The starting design is a 68-residue minibinder of three helices, set against a mostly helical face of a bacterial Apea-like HEPN domain-containing protein. All structures and binding effects described here are computed, not measured, and may be mistaken.

Target sequence: MPGNDPDVLAAELFKTFARFEYALKAAEFHKGEGAAEANWRRFAESVAASFEVPASEEFAQAIAYMLANPPKKQIVEGGVLGWNASAPQTDLQSDRVLIYVRRVRNNLFHGGKFNGRWFEPQRSAVLLQHSLTILNACLAASPAVSEAYHNEP

Starting binder sequence: MLSERERREKEYDRLLKGIKKFLFEVSGGGDDEETFKDDVKFFESLLERYVETGNDKLKDALARVVKD

Predicted structure:
């Protein structure tokens, strides 16, 4: 069960995600002049074929899981805390899945823990592991991003 | 001789310093202060969990952040 510890997986996802986002900006996937911002949509377009024809069963399973069990967005409606699972406004599968990965990362601050404890530790661990699988597969699919990711800043 | 908790508290300080350096470097020098502060808070919560529980796998994962 060592691979199912959500604290361990969260630390790994934070490290991988932070370095991945830097790599996007250091490669060509930025929003141009001014404050450096990753262009996730352009990156998603560049790897769209890899999401349609995944190179590994593990990557295919991670995509399928995210599409079937999308991470929810925490919202406030009528002054009451709730959850919204509305689909992202995109018809590109790679973009949709990468939006879900970003939700997983963002929910670590706001929705995945309650009083320092995981709300749903097994579900959190699965989402974290699939997010890592997806990011690593994206590195394999993008030589420019992989080069930037593995070069030290 | 330090207790196991006291040893983990010293390791907390060492790891946090390295994690802040990593986060500063990947943020391009800390221009996004709000994200930096949120990321530090997140890692502090994991380090506190390590101090409380002695989870060596968590310590190893946090140490990997420092080495990158």
């Amino acid at each position: 069960m060592p691979g199912n510890d959500p604290d361990v997986l969260a630390a790994e996802l934070f490290k991988t995600f932070a370095r991945f986002e830097y790599a996007l900006k250091a490669a060509e996937f930025h929003k141009g002049e001014g404050a450096a911002e990753a262009n996730w949509r352009r990156f998603a377009e560049s790897v769209a074929a890899s999401f349609e024809v995944p190179a590994s069963e593990e990557f295919a399973q991670a995509i399928a899981y995210m599409l079937a069990n999308p991470p929810k967005k925490q919202i406030v409606e009528g002054g009451v805390l709730g959850w919204n699972a509305s689909a992202p406004q995109t018809d590109l599968q790679s973009d949709r899945v990468l939006i879900y990965v970003r939700r997983v990362r963002n929910n670590l601050f706001h929705g995945g823990k309650f009083n320092g404890r995981w709300f749903e530790p097994q579900r959190s661990a699965v989402l974290l592991q699939h997010s890592l699988t997806i990011l690593n597969a994206c590195l394999a699919a993008s030589p420019a991003v992989s080069e930037a990711y593995h070069n030290e800043p | 001789m330090l207790s196991e908790r006291e040893r983990r508290e010293k390791e907390y300080d060492r790891l946090l310093k390295g994690i802040k350096k990593f986060l500063f470097e990947v943020s391009g020098g800390g221009d996004d202060e709000e994200t930096f502060k949120d990321d530090v808070k997140f890692f502090e919560s994991l380090l506190e969990r390590y101090v409380e529980t002695g989870n060596d796998k968590l310590k190893d994962a946090l140490a990997r952040v420092v080495k990158d």

The binder's second helix supplies much of the interface. Its Phe42 lies against the target's Ala10, Phe14, Leu108 and Phe109, with Phe43 also on Phe14 and Leu46 on Asp7 and Ala11. Binder Asp39 and Arg49 form salt bridges with target Arg105 and Asp7, respectively. From the first helix, Phe22 meets the target's Lys15 and Ala18; from the third, Leu58 covers its Asp7 and Val8, and Arg64 pairs with its Glu12. Each variant is made from the best design so far and compared with it.

Under the Phe43Tyr/Leu46Tyr/Leu62Lys variant, interaction with the target is predicted to be strongly disfavored. No reliable bound arrangement emerges, so the new contacts are unknown. The original side chains face the target's Phe14, Asp7 and Ala11, a largely nonpolar stretch that may ill suit added hydroxyls and a charge.

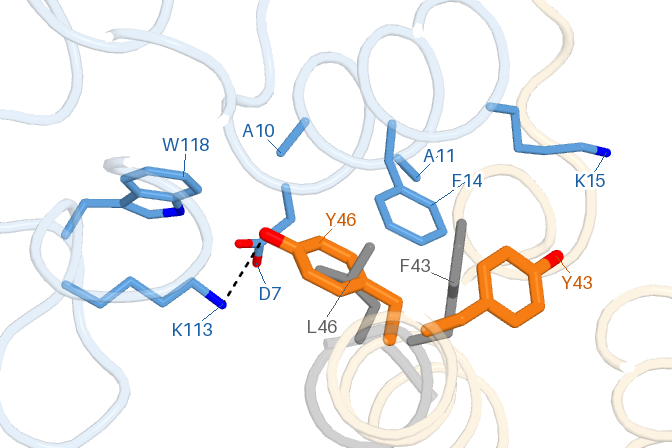
Leu46Tyr and Phe43Tyr near target Asp7, Ala11 and Phe14, with old side chains in gray, new ones in orange and target residues in blue. In every panel, a dashed line is a polar contact in that particular model; a bond that most other predictions lack is treated as absent in the text.

Asp38Ala/Lys57Arg/Leu58Ala/Asp68Lys within the binding region is predicted to weigh heavily against binding. The binder again cannot be placed with confidence. Alanine shortens the side chains that met the target's Phe109, Asp7 and Val8, while Lys57 and Asp68 had only grazed the target. Lost packing is a plausible cause, though no single mutation can be blamed.

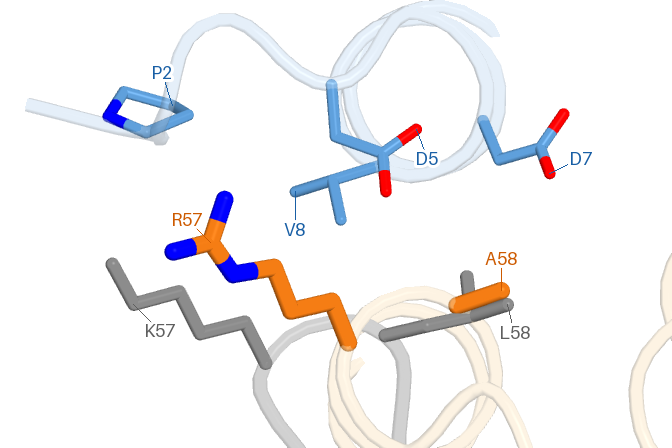
Leu58Ala and Lys57Arg beside target Asp5, Asp7 and Val8.

The Phe22Leu/Asp39Lys/Phe42His form is expected to grip the target far less tightly, and its position is uncertain. Lys39 puts a positive charge where aspartate paired with the target's Arg105, His42 brings a polar ring to a hydrophobic patch, and Leu22 offers less surface to target Lys15 and Ala18. Any of these could contribute.

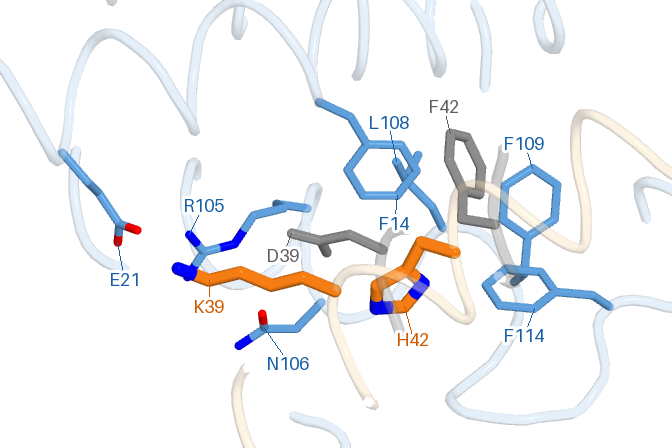
Phe42His and Asp39Lys with target Phe14, Arg105, Leu108 and Phe109.

Incorporating Phe42Tyr/Leu46Gly sharply reduces predicted affinity and leaves no dependable model of the complex. Glycine removes the side chain that covered the target's Asp7 and Ala11 and tends to destabilize helices. Tyrosine adds a hydroxyl that may be costly to bury near target Phe14 and Leu108.

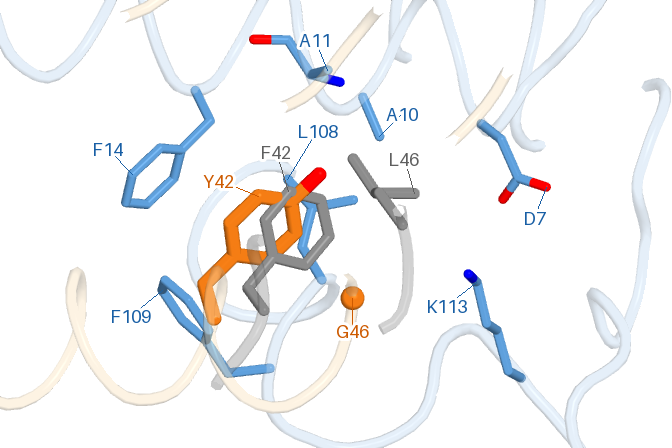
Phe42Tyr and Leu46Gly facing target Asp7, Ala11, Phe14 and Leu108.

With Phe42Tyr/Arg49Tyr/Leu58Arg, the modelled interaction is strongly disfavored, again without a settled placement. Tyr49 cannot keep arginine's salt bridge to the target's Asp7, and Arg58 brings a charge to the spot where leucine covered target Val8. Tyr42 has now appeared in two poor variants, but never alone.

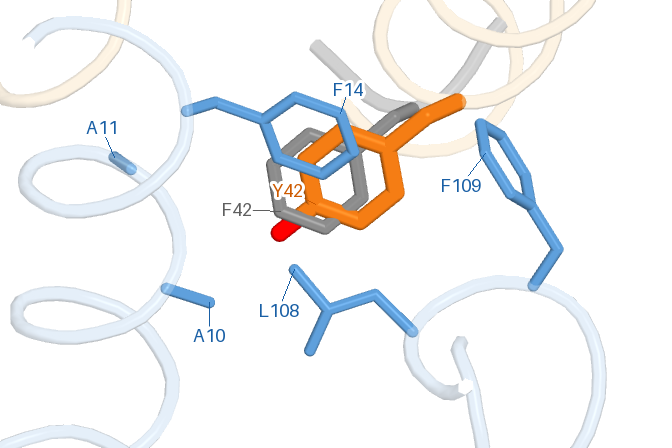
Phe42Tyr among target Ala10, Phe14, Leu108 and Phe109.

Asp39Gln/Arg49Lys within the binding region favors predicted binding. Gln39 gives up the salt bridge to the target's Arg105 but stays on Phe14 and also reaches Phe109. Lys49 does what arginine did, pairing with target Asp7 and hydrogen bonding to the backbone of Gly116, close to the like charge of Lys113. A neutral amide may suit the aromatic surface better than a carboxylate, although the two mutations are not separated. Both are carried forward.

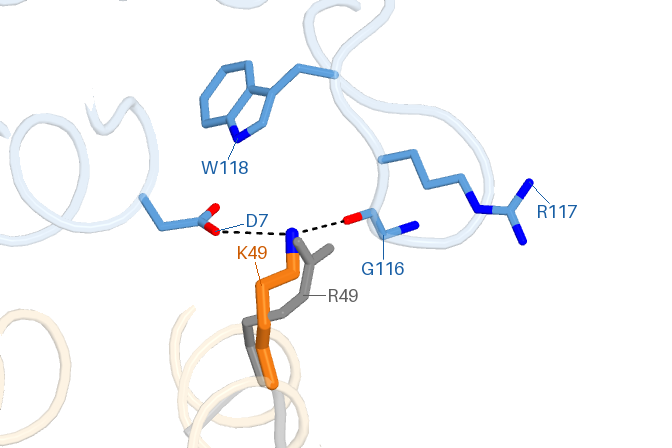
Arg49Lys beside target Asp7 and Gly116.

The Glu9Lys/Lys17Glu/Asp38Glu form is expected to hold the target about as tightly. Binder positions 9 and 17 make no lasting target contact with either charge, and Glu38 only brushes the target's Phe109, as aspartate now does. Binder Val26 gains contact with target Ala18, to no evident benefit. The mutations are not kept.

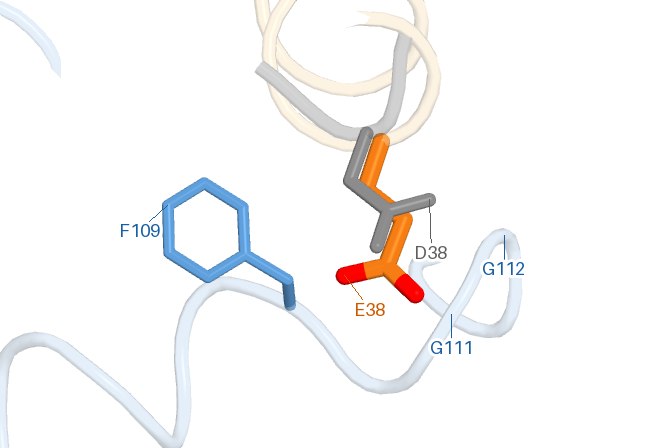
Asp38Glu near target Phe109, Gly111 and Gly112.

Incorporating Ser3Glu/Val65Ile leaves predicted affinity essentially unaltered. Position 3 stays clear of the target, and Ile65 rests on the target's Lys15 as valine did. Binder Phe42, Ser45 and Leu46 pick up target Phe114, and Lys49 is no longer close to target Lys113, but these shifts bring no clear gain and the variant is set aside.

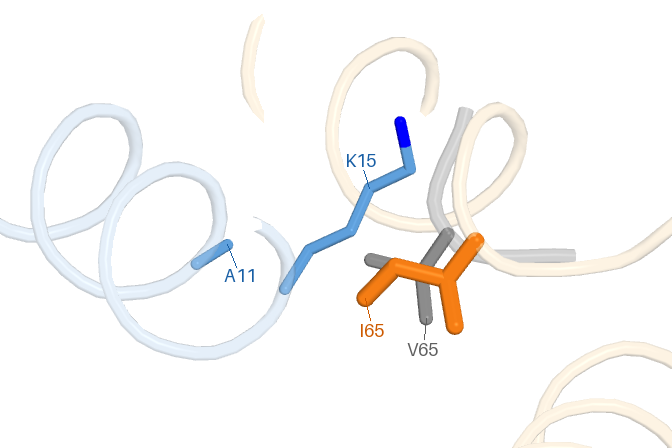
Val65Ile next to target Ala11 and Lys15.

Under the Lys57Met/Leu62Tyr variant, the computed interaction is strongly disfavored, and no trustworthy complex results. The original residues only skim the target's Val8 and Ala11, so their contacts hardly explain the loss. Leu62 was also replaced in the first variant, and it may help hold the binder's helices together.

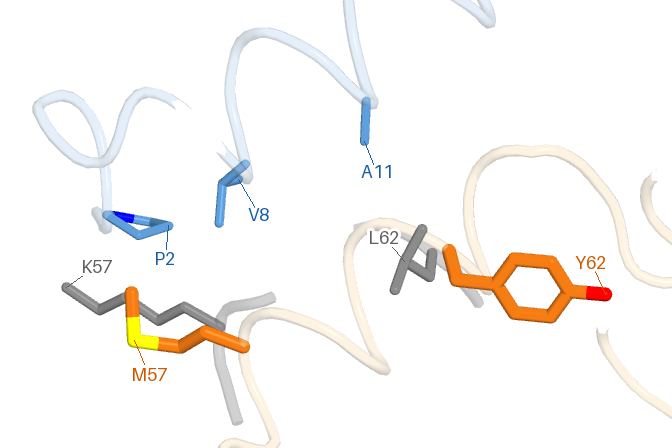
Lys57Met and Leu62Tyr near target Pro2, Val8 and Ala11.

Leu23Arg/Phe42Met/Lys57Phe in the binding region greatly disfavors predicted binding. Leu23, which lies against the target's Phe14 in the best design so far, becomes an arginine that merely grazes Ala18. Met42 keeps target Phe14, Leu108 and Phe109 but loses Ala10, while Phe57 trades slight contact with Val8 for packing against Pro2. Thinner hydrophobic cover around Phe14 is a likely cost.

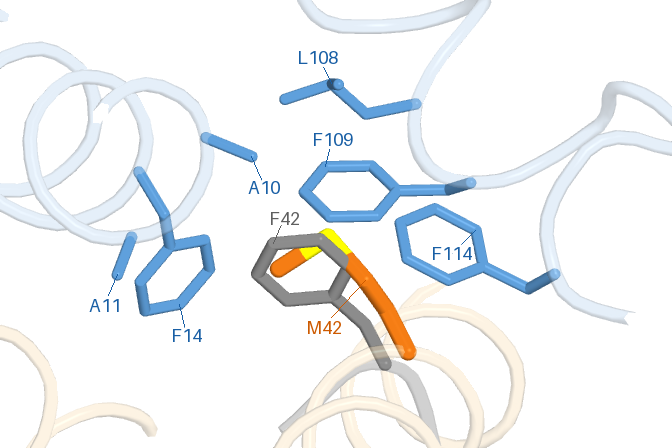
Phe42Met with target Ala10, Phe14, Leu108 and Phe109.

The Glu25Arg/Asp38Glu/Phe42Trp/Val65Ile form is predicted to grip the target more tightly. Trp42 keeps phenylalanine's partners and adds a hydrogen bond to the backbone of target Leu108, as its ring NH allows. Glu38 now lies against the target's Phe109 and hydrogen bonds to His110. Arg25 sits loosely by target Glu152 and Pro153, where a positive charge may be preferable, and Ile65 stays on Lys15.

Elsewhere, binder Phe22 and Val26 gain target Phe14 and Ala18, respectively, while Leu46 loses Ala11. Glu38 and Ile65 each appeared in a neutral variant, which points tentatively to Trp42, Arg25 or the combination. All four mutations are carried forward.

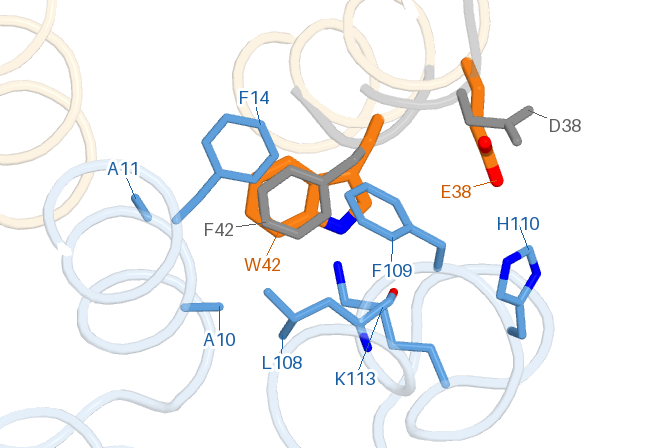
Phe42Trp and Asp38Glu with target Phe14, Leu108, Phe109 and His110.

Incorporating Glu33Ser/Trp42Phe reduces predicted affinity. Position 33 has no steady contact before or after, whereas Phe42 loses the hydrogen bond to the target's Leu108 and the contact with Phe109. Binder Phe22 and Leu23 also leave target Phe14, though Leu46 regains Ala11. Tryptophan seems useful in this setting, but an indirect effect of Ser33 cannot be excluded.

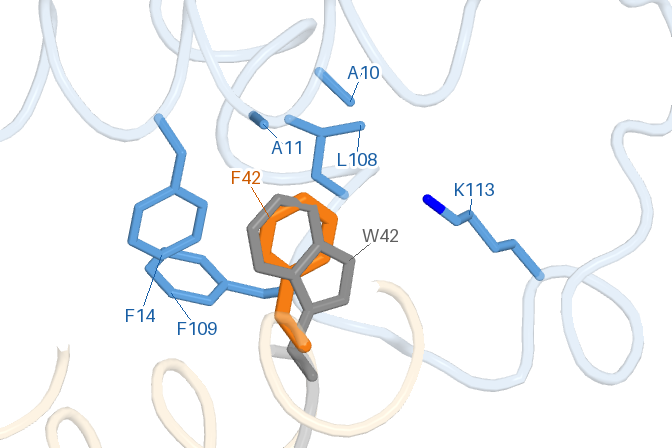
Trp42Phe beside target Ala10, Phe14, Leu108 and Phe109.

Under the Gln39Met/Asp68Glu variant, interaction is predicted to be disfavored. Met39 reaches the target's Phe14 and Phe109, where glutamine now meets only Phe14. Glu68 keeps the salt bridge to target Arg19 that Asp68 makes in this design and adds one to Lys15, still near the like charge of Glu152. These apparent gains do not explain the decline.

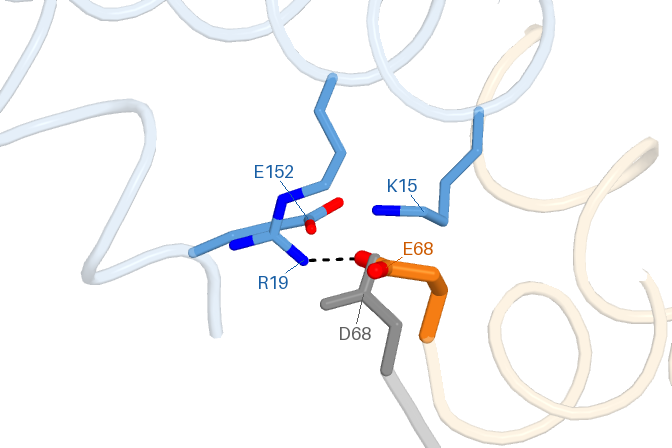
Asp68Glu among target Lys15, Arg19 and Glu152.

Met1Ser/Trp42Phe/Phe43Met favors binding in the predictions. Position 1 stays away from the target. Phe42 gives up target Ala10 and the hydrogen bond to Leu108 but holds Phe14, Leu108 and Phe109, and Met43 takes over the contact with Phe14. Binder Leu46 regains target Ala11, while Phe22 leaves Phe14 and Lys49 lies less closely against Asp7.

Since Trp42Phe was part of a weaker variant when position 43 held phenylalanine, flexible methionine may let these neighbors settle better around the target's ring. That remains an inference, because Ser1 arrives too. This variant becomes the best design so far.

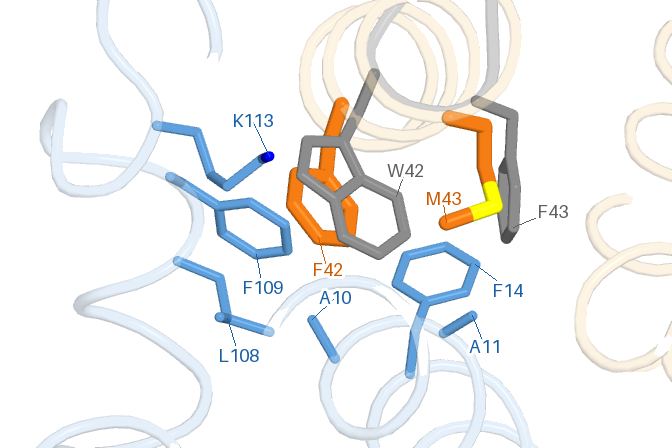
Trp42Phe and Phe43Met around target Phe14, Leu108 and Phe109.

The Leu23Ala/Gly28Tyr/Arg64Leu form is expected to grip the target much less tightly. Ala23 no longer reaches the target's Phe14, and Leu64 exchanges the salt bridge with Glu12 for a glancing contact with Lys15. Tyr28, replacing a loop glycine that made no steady contact, meets target Tyr22, Lys25 and Ala36. This peripheral surface apparently cannot repay the losses, and the loop may also miss glycine's flexibility.

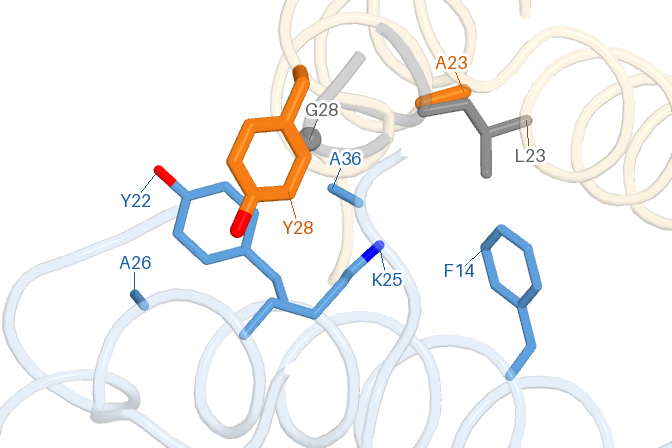
Gly28Tyr and Leu23Ala with target Phe14, Tyr22, Lys25 and Ala36.

Incorporating Val26Ile/Glu38Val/Leu46Ile/Lys57Asp makes little difference to predicted affinity. Ile26 turns a light touch on the target's Ala18 into firmer packing, Val38 stays on Phe109, and Asp57 settles against Pro2 and Val8. Ile46 keeps target Asp7 but loses Ala11. Binder Lys49 still lies against Asp7 but loses that salt bridge, the hydrogen bond to Gly116 and the like-charge approach to Lys113. Gains and losses may cancel, and the mutations are not kept.

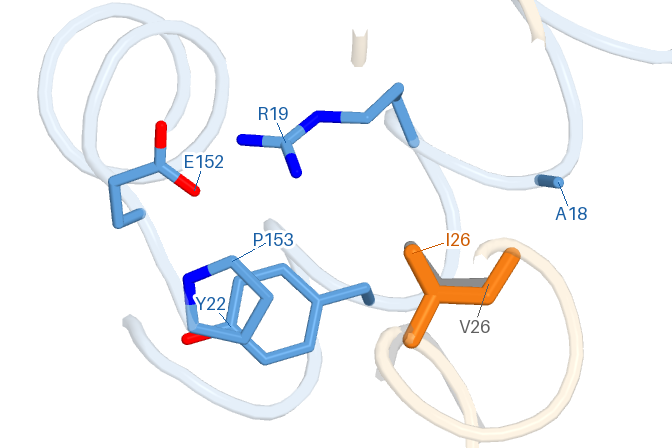
Val26Ile near target Ala18, Arg19 and Tyr22.

With Leu23Gln/Phe42Leu/Met43Tyr, the modelled interaction is disfavored. Gln23 loses the target's Phe14, as does binder Gln39, and the smaller Leu42 keeps Phe14 and Leu108 but not Phe109. Tyr43 remains on Phe14. Once more, reduced cover of the target's aromatic patch accompanies a weaker prediction.

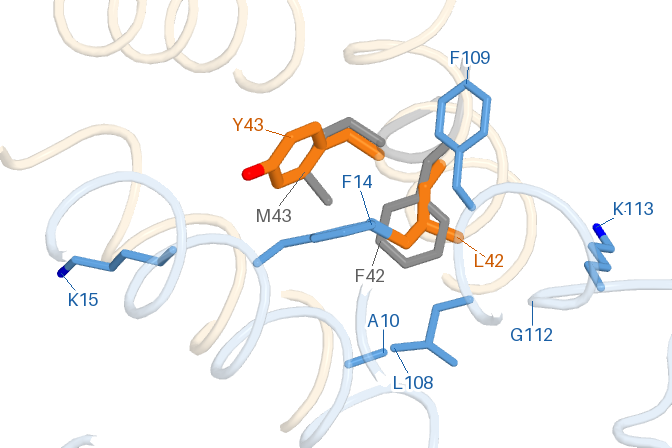
Phe42Leu and Met43Tyr facing target Phe14, Leu108 and Phe109.

The best design overall carries Met1Ser/Glu25Arg/Asp38Glu/Asp39Gln/Phe43Met/Arg49Lys/Val65Ile, with position 42 back at phenylalanine. It is predicted to bind far better than the starting design, and its interface is modelled with confidence.

Final binder sequence: SLSERERREKEYDRLLKGIKKFLFRVSGGGDDEETFKEQVKFMESLLEKYVETGNDKLKDALARIVKD

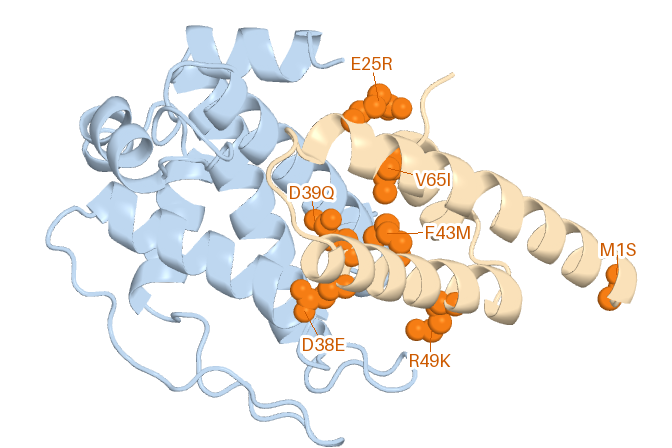
The final complex, with the target in pale blue, the binder in pale orange and side chains that differ from the start as orange spheres.

The predictions favor close, mostly nonpolar cover of the target's Phe14, Leu108 and Phe109. On the binder, this means leucine at 23, neutral glutamine at 39 and phenylalanine at 42 beside methionine at 43; tryptophan at 42 does well beside Phe43. Glutamate or valine at 38 can meet target Phe109. Aliphatic side chains at 46 and 58 suit the stretch from target Asp7 to Ala11, with Leu62 retained nearby, while Phe22 and Ile65 lie along target Lys15. At the rim, the favored design pairs Lys49 with target Asp7, Arg64 with Glu12 and Asn55 with Asp5, and rests Arg25 on Pro153.

The predictions argue against small or polar residues at 23, histidine, tyrosine or non-aromatic residues at 42, tyrosine at 43, lysine at 39, and drastic changes of size or charge at 46, 58 and 62. Each of these was tried alongside other mutations, so the warnings are provisional. Extra contacts at the edge do not by themselves improve predicted binding, least of all when the cover over target Phe14 is given up.